The target was a DUF7768 domain-containing protein from Eubacteriales: MKRVYICAPLSDNPNQDVIEAVRFGEYAMKECCAAPVVPHFHILMVNPKNDKETEQRKLANFSFLWMVDELWVFGDSWTDEMMEEISRAEMLKIPIKYHSDNKVKSILKKYGGILNEQCYK

The starting design was a 93-residue minibinder: SELAELRREAQELAAEATRGLSPELAEFAARFADRALERFVEHKPMAELEELVKAYRKEKLPKIADEKERKELRKALRKLASFIYREGKARLQ

Computed backbone of the complex, before any changes:
Amino acid sequence: MKRVYICAPLSDNPNQDVIEAVRFGEYAMKECCAAPVVPHFHILMVNPKNDKETEQRKLANFSFLWMVDELWVFGDSWTDEMMEEISRAEMLKIPIKYHSDNKVKSILKKYGGILNEQCYK
Amino acid sequence: SELAELRREAQELAAEATRGLSPELAEFAARFADRALERFVEHKPMAELEELVKAYRKEKLPKIADEKERKELRKALRKLASFIYREGKARLQ
Repeated sequence: MKRVYICAPLSDNPNQDVIEAVRFGEYAMKECCAAPVVPHFHILMVNPKNDKETEQRKLANFSFLWMVDELWVFGDSWTDEMMEEISRAEMLKIPIKYHSDNKVKSILKKYGGILNEQCYK
Repeated sequence: SELAELRREAQELAAEATRGLSPELAEFAARFADRALERFVEHKPMAELEELVKAYRKEKLPKIADEKERKELRKALRKLASFIYREGKARLQ
């Protein structure tokens, strides 16, 4: 099973962004039969107003990046952190795949997250 | 050419991202867009664009007194760099 790191926005209003990132992980798991790493949930483990804790969270996110097979980038509006993740993936020679938000959301809505038949094999 | 079209699109994005800011800041963003596209064509890796964003932010942000203008320009430079990288990789490579 291919391991994929979910690279998606995490902004000043992180709760909505975490929910959206979980949706991208659902797409990876159910539609693509991939094992998603969704680093966004780490924001729930720190005080986002504390700069030291925020830096430690970013280090934790990056420590998972080396263990994945691909970096999957979602959306057209990339944050500074997303750009750092893309830069790091380039340095580690991890393949980068780009996904359209509209296509992903359409597939999730249409199937209701139905598991791809190939995932049983 | 795709480069010429991408340059026009980057200039349009610069203008939109700095709408409501002073003409000086709009021009600064437009110059960044040209420089970032030039850097992408010559070197291509995201790390080069990240360094350029950092350099342009360091050059201008401390000179802006208004907090809202500082935040908007900060975001505009990131939007331009990400647009140029994403579209450049898709259309020029």

The site centered on a target loop, D76 to T79, and the following helix, which presented D80, M83, E84, I86, S87 and E90, with Y98 on a nearby strand. Target W78, M83 and I86 formed a hydrophobic patch among acidic side chains, and the binder faced it with its third and fourth helices. All structures and binding changes here were computed, and none was measured in the lab. Each trial mutated the best design so far, called the template.

Trial 1 made Y85->L in the binder's fourth helix, where the tyrosine lay against target W78, I86 and E90 and hydrogen-bonded to E90. Carrying this mutation, the binder was predicted to be greatly impaired in binding relative to the template. It could not be placed reliably on the target. Leucine is hydrophobic, but probably could not replace the ring's reach or its hydroxyl.

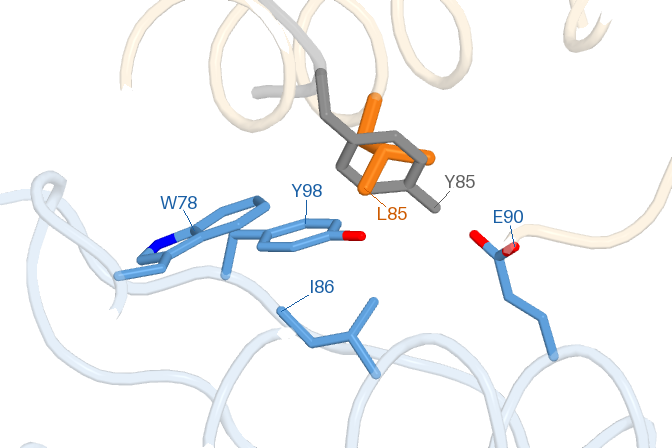
Binder Y85->L, with the old side chain in gray, the new one in orange, and target W78, I86, E90 and Y98 in blue. Throughout, dashed lines are the polar contacts of just the one model drawn; a bond that most other predictions lack is treated as absent in the text.

Trial 2 made R78->Y in the same helix. The arginine rested on target T79, D80 and M83 and formed a salt bridge with D80. Introducing tyrosine brought a steep decline in predicted binding. No dependable bound arrangement emerged, which suggested that a rigid, neutral ring suited this acidic spot poorly.

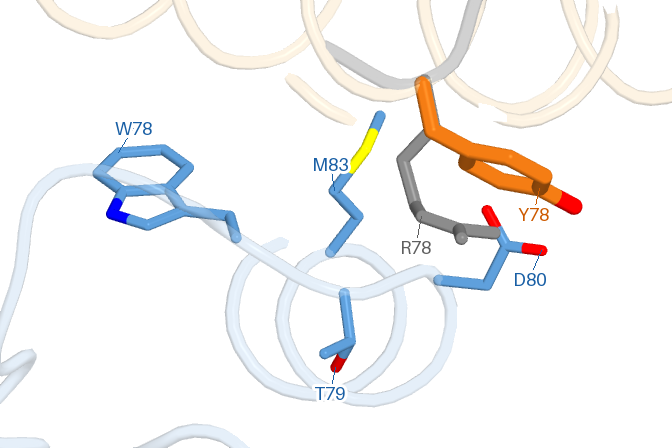
Binder R78->Y, laid onto the template's pose, with target W78, T79, D80 and M83.

Trial 3 combined P45->T, in a binder loop, with F83->L and K89->R in the fourth helix. The proline grazed target E90, the lysine grazed target E90 and Y98, and the phenylalanine had no lasting target contact. I'd call this set a big winner for predicted binding, and it became the template. Binder R89 settled against target Y98, while T45 still only brushed target E90 and L83 stayed out of steady contact. Binder E50 lost its contact with target M83 and its hydrogen bond to the backbone of target E84, and now sat near that glutamate's like charge. Arginine's flat end group can lie well against an aromatic ring, but no single mutation could be credited.

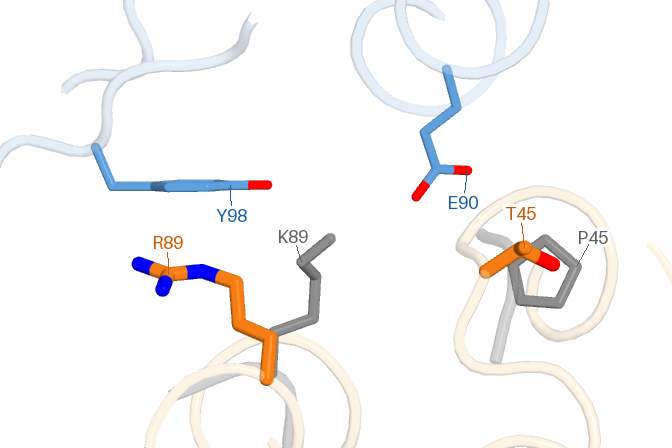
Binder K89->R and P45->T, with target E90 and Y98.

Trial 4 made R57->Y in the third helix, with S82->G and R89->P in the fourth. Binder R57 formed a salt bridge with target D80, S82 touched target W78, and R89 leaned on target Y98. With these mutations, the binder was impaired in predicted binding. The tyrosine touched and hydrogen-bonded to target D80, the glycine hardly reached target W78, and the proline made no steady contact. Contacts gained elsewhere, including a salt bridge from binder K71 to target D12, did not compensate. Losing the charge at position 57 may have hurt, as may placing glycine and proline in a helix.

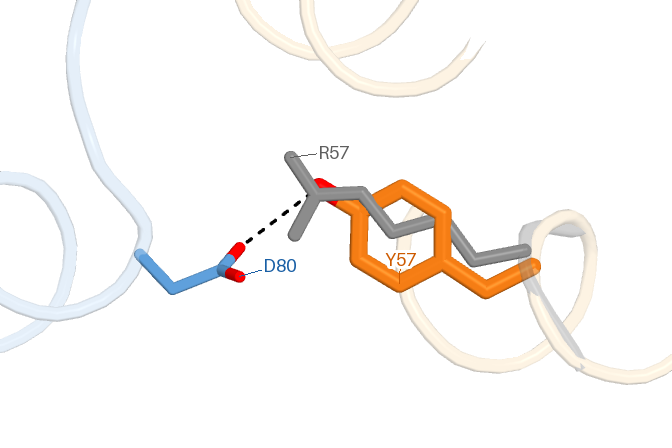
Binder R57->Y beside target D80, with the old binder laid onto the new pose.

Trial 5 made Y85->R. In this template the tyrosine contacted target W78, I86, E90 and Y98, hydrogen-bonding to E90 and Y98. Introducing arginine gave a large decline in computed binding, and the binder's placement became uncertain. Together with the leucine result, this suggested that neither hydrophobicity nor positive charge alone could replace a ring tipped with a hydroxyl.

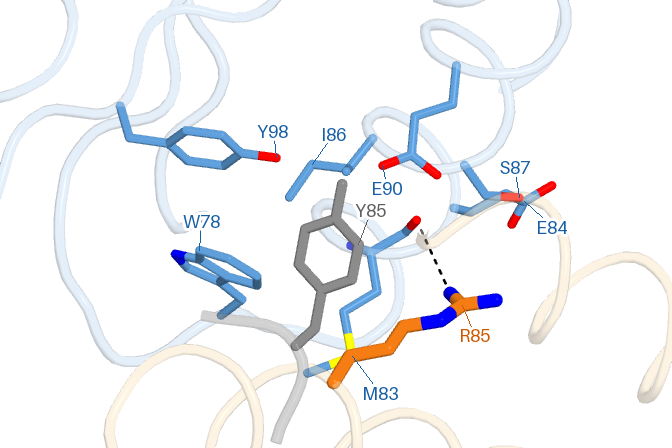
Binder Y85->R, with target W78, M83, E84, I86, S87, E90 and Y98.

Trial 6 combined A47->Y, R78->H and R89->Y. The backbone of binder A47, in the third helix, hydrogen-bonded to target E90, and R89 lay on target Y98. Binder R78 had its original contacts plus a hydrogen bond to the backbone of target W78. I'd call the combination a heavy loser for predicted binding. The histidine kept that backbone bond but lost the salt bridge and the contact with target M83. Binder Y47 only skimmed target S87 and E90, and Y89 found no stable partner. Each position gave something up, so the cost may have been shared.

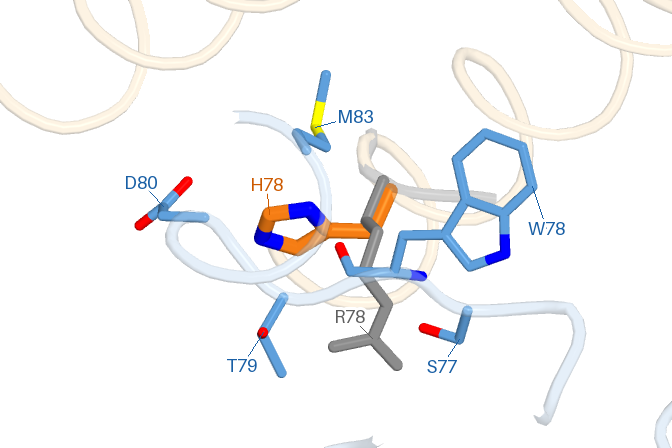
Binder R78->H near target S77, W78, T79, D80 and M83, with the old binder laid onto the new pose.

Trial 7 joined R78->H with A81->V and R89->Q. The arginines held the contacts just described, while binder A81, in the fourth helix, scarcely reached target M83. Carrying these mutations, the binder was predicted to bind less well than the template. The histidine hydrogen-bonded to target D80 and the W78 backbone, the valine pressed on target M83, and the glutamine hydrogen-bonded to target Y98. These contacts may explain why the loss was smaller than in trial 6, although the salt bridge was again missing and binder R86 let go of target D76.

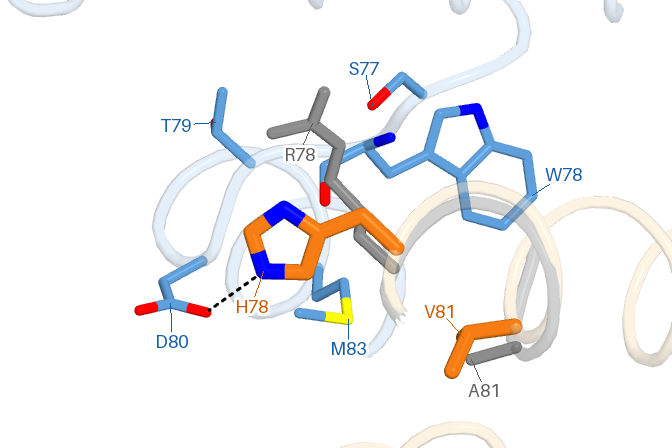
Binder R78->H and A81->V near target S77, W78, T79, D80 and M83, with the old binder laid onto the new pose.

Trial 8 made R78->Q alone, replacing the arginine that linked target D80 and the W78 backbone. Introducing glutamine produced a sharp decline in predicted binding. It retained the backbone hydrogen bond and still lay along target T79, D80 and M83, but formed no salt bridge. The positive charge therefore seemed to be part of what arginine supplied.

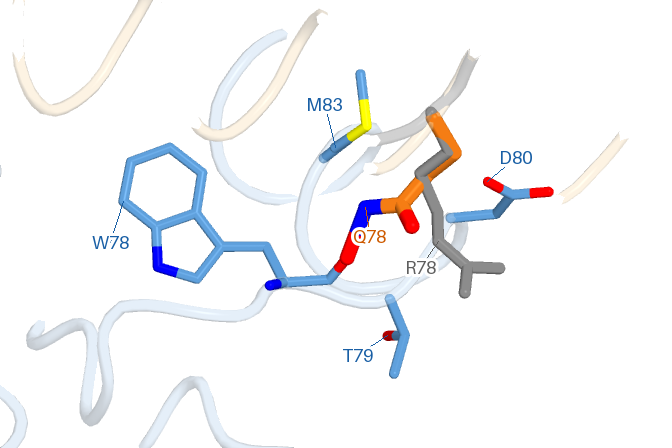
Binder R78->Q, with target W78, T79, D80 and M83.

Trial 9 made R78->K, exchanging the same arginine, with its bonds to target D80 and W78, for another basic residue. I'd call this mutation a major loser for modelled binding. Lysine kept the salt bridge and the contacts with target T79, D80 and M83, but lacked the backbone hydrogen bond. Glutamine and lysine thus each preserved what the other lost. Arginine's branched, charged end could probably do both jobs at once.

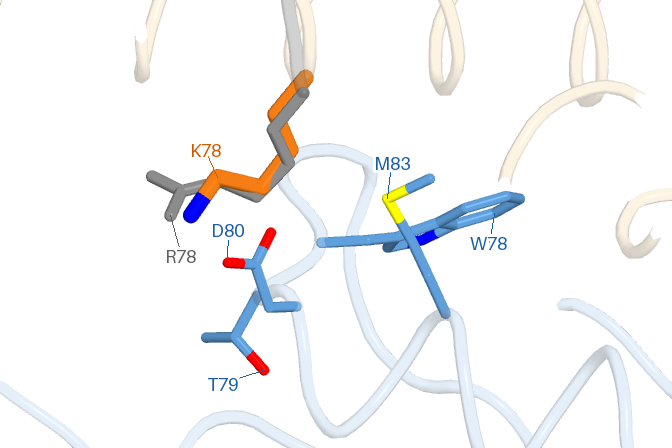
Binder R78->K, with target W78, T79, D80 and M83.

Trial 10 combined A47->S, R78->S and R86->K. Binder A47 bonded through its backbone to target E90, and R78 contacted target W78, T79, D80 and M83. Binder R86, in the fourth helix, touched target D76 and W78 and hydrogen-bonded to the D76 backbone. With this set, the binder was severely impaired in predicted binding. S47 made only glancing contact with the target, S78 kept just a hydrogen bond to target D80, and K86 traded its backbone bond for a salt bridge with target D76. Removing binder R78 could have been enough to explain the drop, though the other mutations were not tested separately.

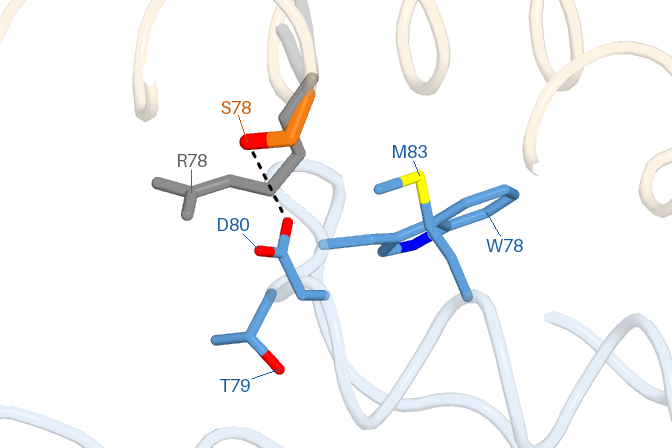
Binder R78->S, with target W78, T79, D80 and M83.

Trial 11 made S82->N, where the binder's small serine sat against target W78. Introducing asparagine gave an improvement in predicted binding, and the mutation joined the template. It stayed against target W78, hydrogen-bonded to that residue's backbone and reached target M83. The slightly longer amide side chain apparently suited the distance to the target loop's exposed backbone.

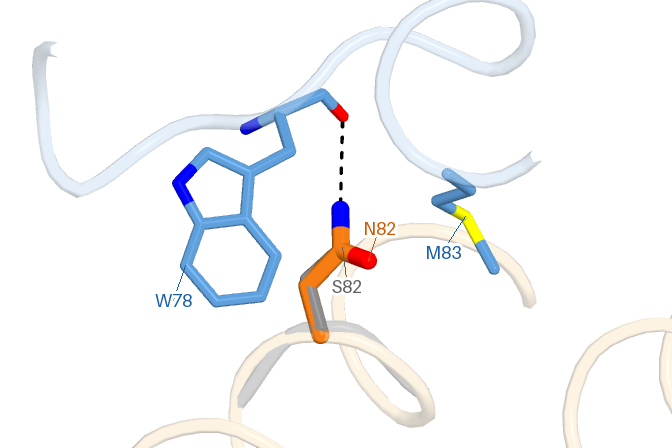
Binder S82->N, with target W78 and M83.

Trial 12 made R57->H, at the third-helix arginine that paired with target D80. I'd call it a loser by a wide margin for predicted binding. The variant had no trustworthy position on the target. Histidine is shorter than arginine and mostly uncharged at neutral pH, so it probably could not sustain the salt bridge.

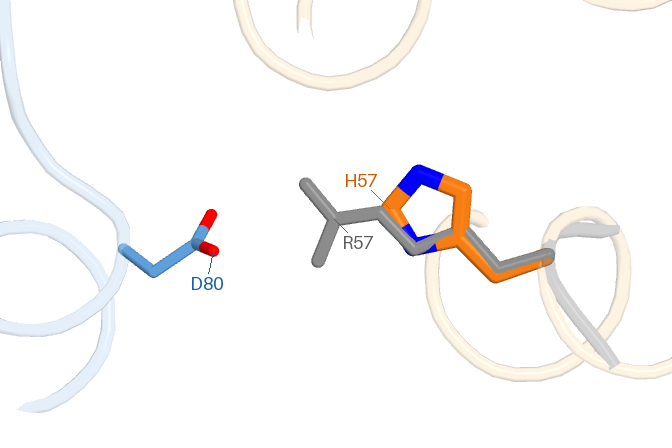
Binder R57->H, laid onto the template's pose, with target D80.

Trial 13 made R78->F. In the current template, the arginine still bonded to the backbone of target W78 and lay along target T79, D80 and M83, though without its earlier salt bridge. Carrying phenylalanine, the binder was expected to bind far more weakly. As with tyrosine, no reliable complex emerged. A phenylalanine side chain cannot donate a hydrogen bond, and its bulk may also have fitted poorly.

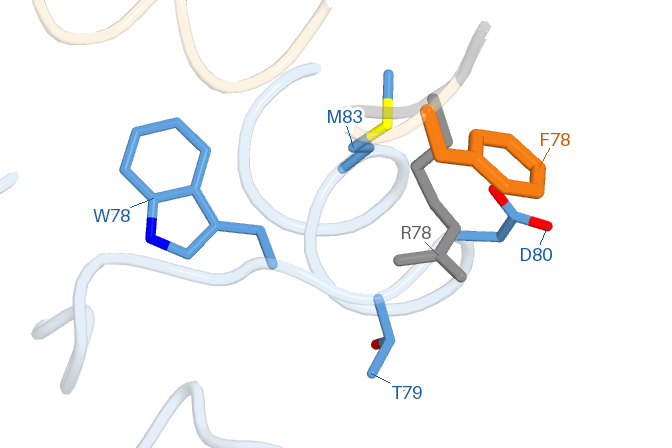
Binder R78->F, laid onto the template's pose, with target W78, T79, D80 and M83.

Trial 14 made E50->P in the third helix. The glutamate hydrogen-bonded to target S87 and rested against target E84, close to its negative charge. Introducing proline gave essentially no shift in predicted binding, so the template stayed. The proline contacted target M83 and E84, and binder K54 gained a salt bridge with target E84. However, binder A47 lost its bond to target E90, R78 its contact with target D80, and N82 its contact with target M83. Relief of charge repulsion may have been offset by proline disturbing the helix.

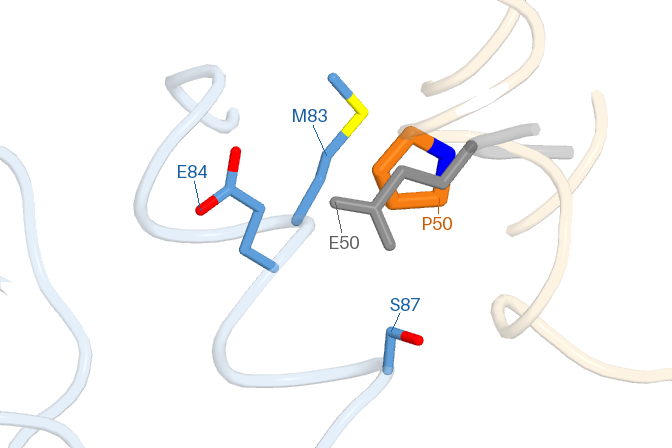
Binder E50->P, with target M83, E84 and S87.

Trial 15 made E50->A, replacing the same glutamate beside target E84 and S87. I'd call this mutation a winner for predicted binding, and it was carried forward. The alanine only brushed target M83, and binder N82 lost contact with that methionine. Binder K54 again paired with target E84, but this time A47 and R78 kept their target contacts. Alanine likely removed the repulsion as proline had, while being easier for a helix to accommodate.

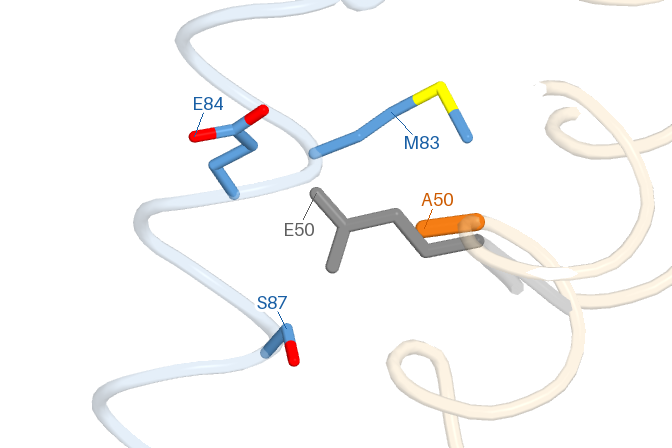
Binder E50->A, with target M83, E84 and S87.

Trial 16 made R57->N, where the arginine still formed its salt bridge with target D80. With asparagine there, the binder was greatly impaired in computed binding. The new side chain had no persistent contact with the target. As the histidine result had suggested, this position seemed to need length, positive charge or both.

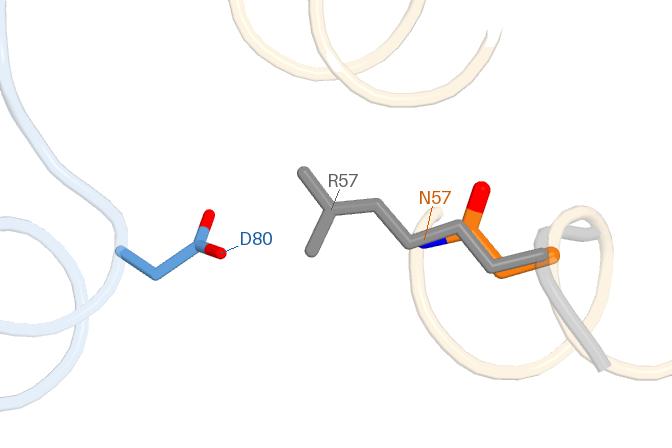
Binder R57->N, with target D80.

Trial 17 made K54->R, at the third-helix lysine now paired with target E84. Introducing arginine brought no appreciable shift in predicted binding, and the template kept lysine. The salt bridge persisted, and binder N82 regained contact with target M83. Unlike binder position 78, this one appeared to accept either long basic side chain.

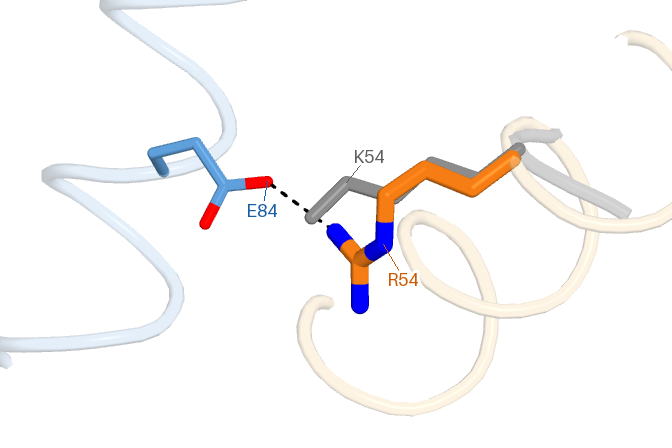
Binder K54->R, with target E84.

Trial 18 made N82->K, replacing the asparagine that touched target W78 and bonded to its backbone. I'd call this a big loser for predicted binding. The lysine still touched target W78 and formed a salt bridge with target D76, but the backbone bond disappeared. Binder A50 and V53 gained contact with target M83, while A47, K54 and R78 lost their respective links to target E90, E84 and D80. The longer side chain may have shifted the binder, costing more than the new charge pair returned.

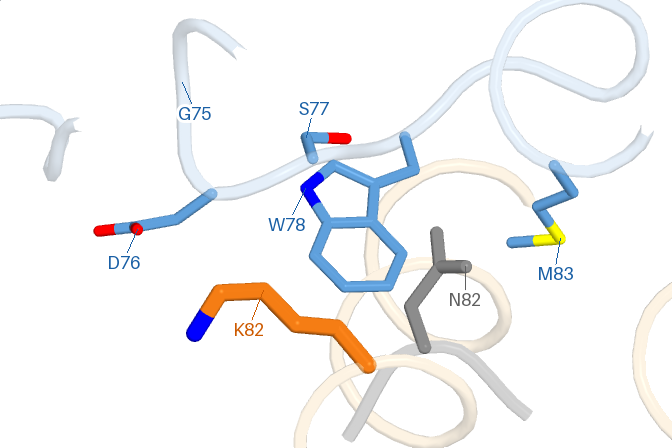
Binder N82->K, with target G75, D76, S77, W78 and M83.

The best design overall was the template from trial 15, which carried P45->T, E50->A, S82->N, F83->L and K89->R. It was predicted to bind far better than the starting design, and its interface was modelled with confidence. Its sequence was: SELAELRREAQELAAEATRGLSPELAEFAARFADRALERFVEHKTMAELAELVKAYRKEKLPKIADEKERKELRKALRKLANLIYREGRARLQ

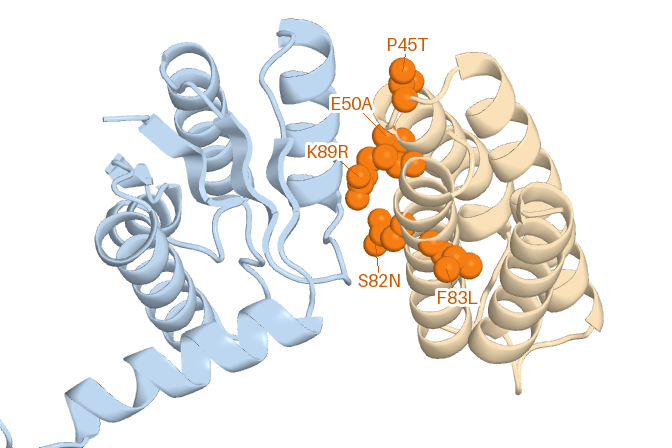
The whole final complex, with the target in pale blue, the binder in pale orange, and side chains that differ from the start as orange spheres.

The predictions favored a binder that covered the target's hydrophobic patch and hydrogen-bonded to the backbone of the adjoining loop. Binder M46, which was never varied, and Y85 covered the patch, with the tyrosine also bonding to target E90 and Y98. Binder R78 and N82 held the backbone of target W78, and R86 held that of target D76. Arginine was preferred at position 78 over every replacement tried, even lysine, and asparagine at 82 over serine or lysine. Binder R89 lay against target Y98, although its contribution was never isolated.

Around that center, the predictions favored long, positive side chains facing the target's acids: arginine at binder position 57 for target D80, which binder R74 also paired with in the final complex, and lysine or arginine at 54 for target E84. At binder position 50, they favored a small, neutral residue suited to a helix. They argued against placing an acid beside target E84, swapping binder Y85 for leucine or arginine, shortening and neutralizing binder R57, or giving up a hydrogen bond to the backbone of target W78, even for a new salt bridge.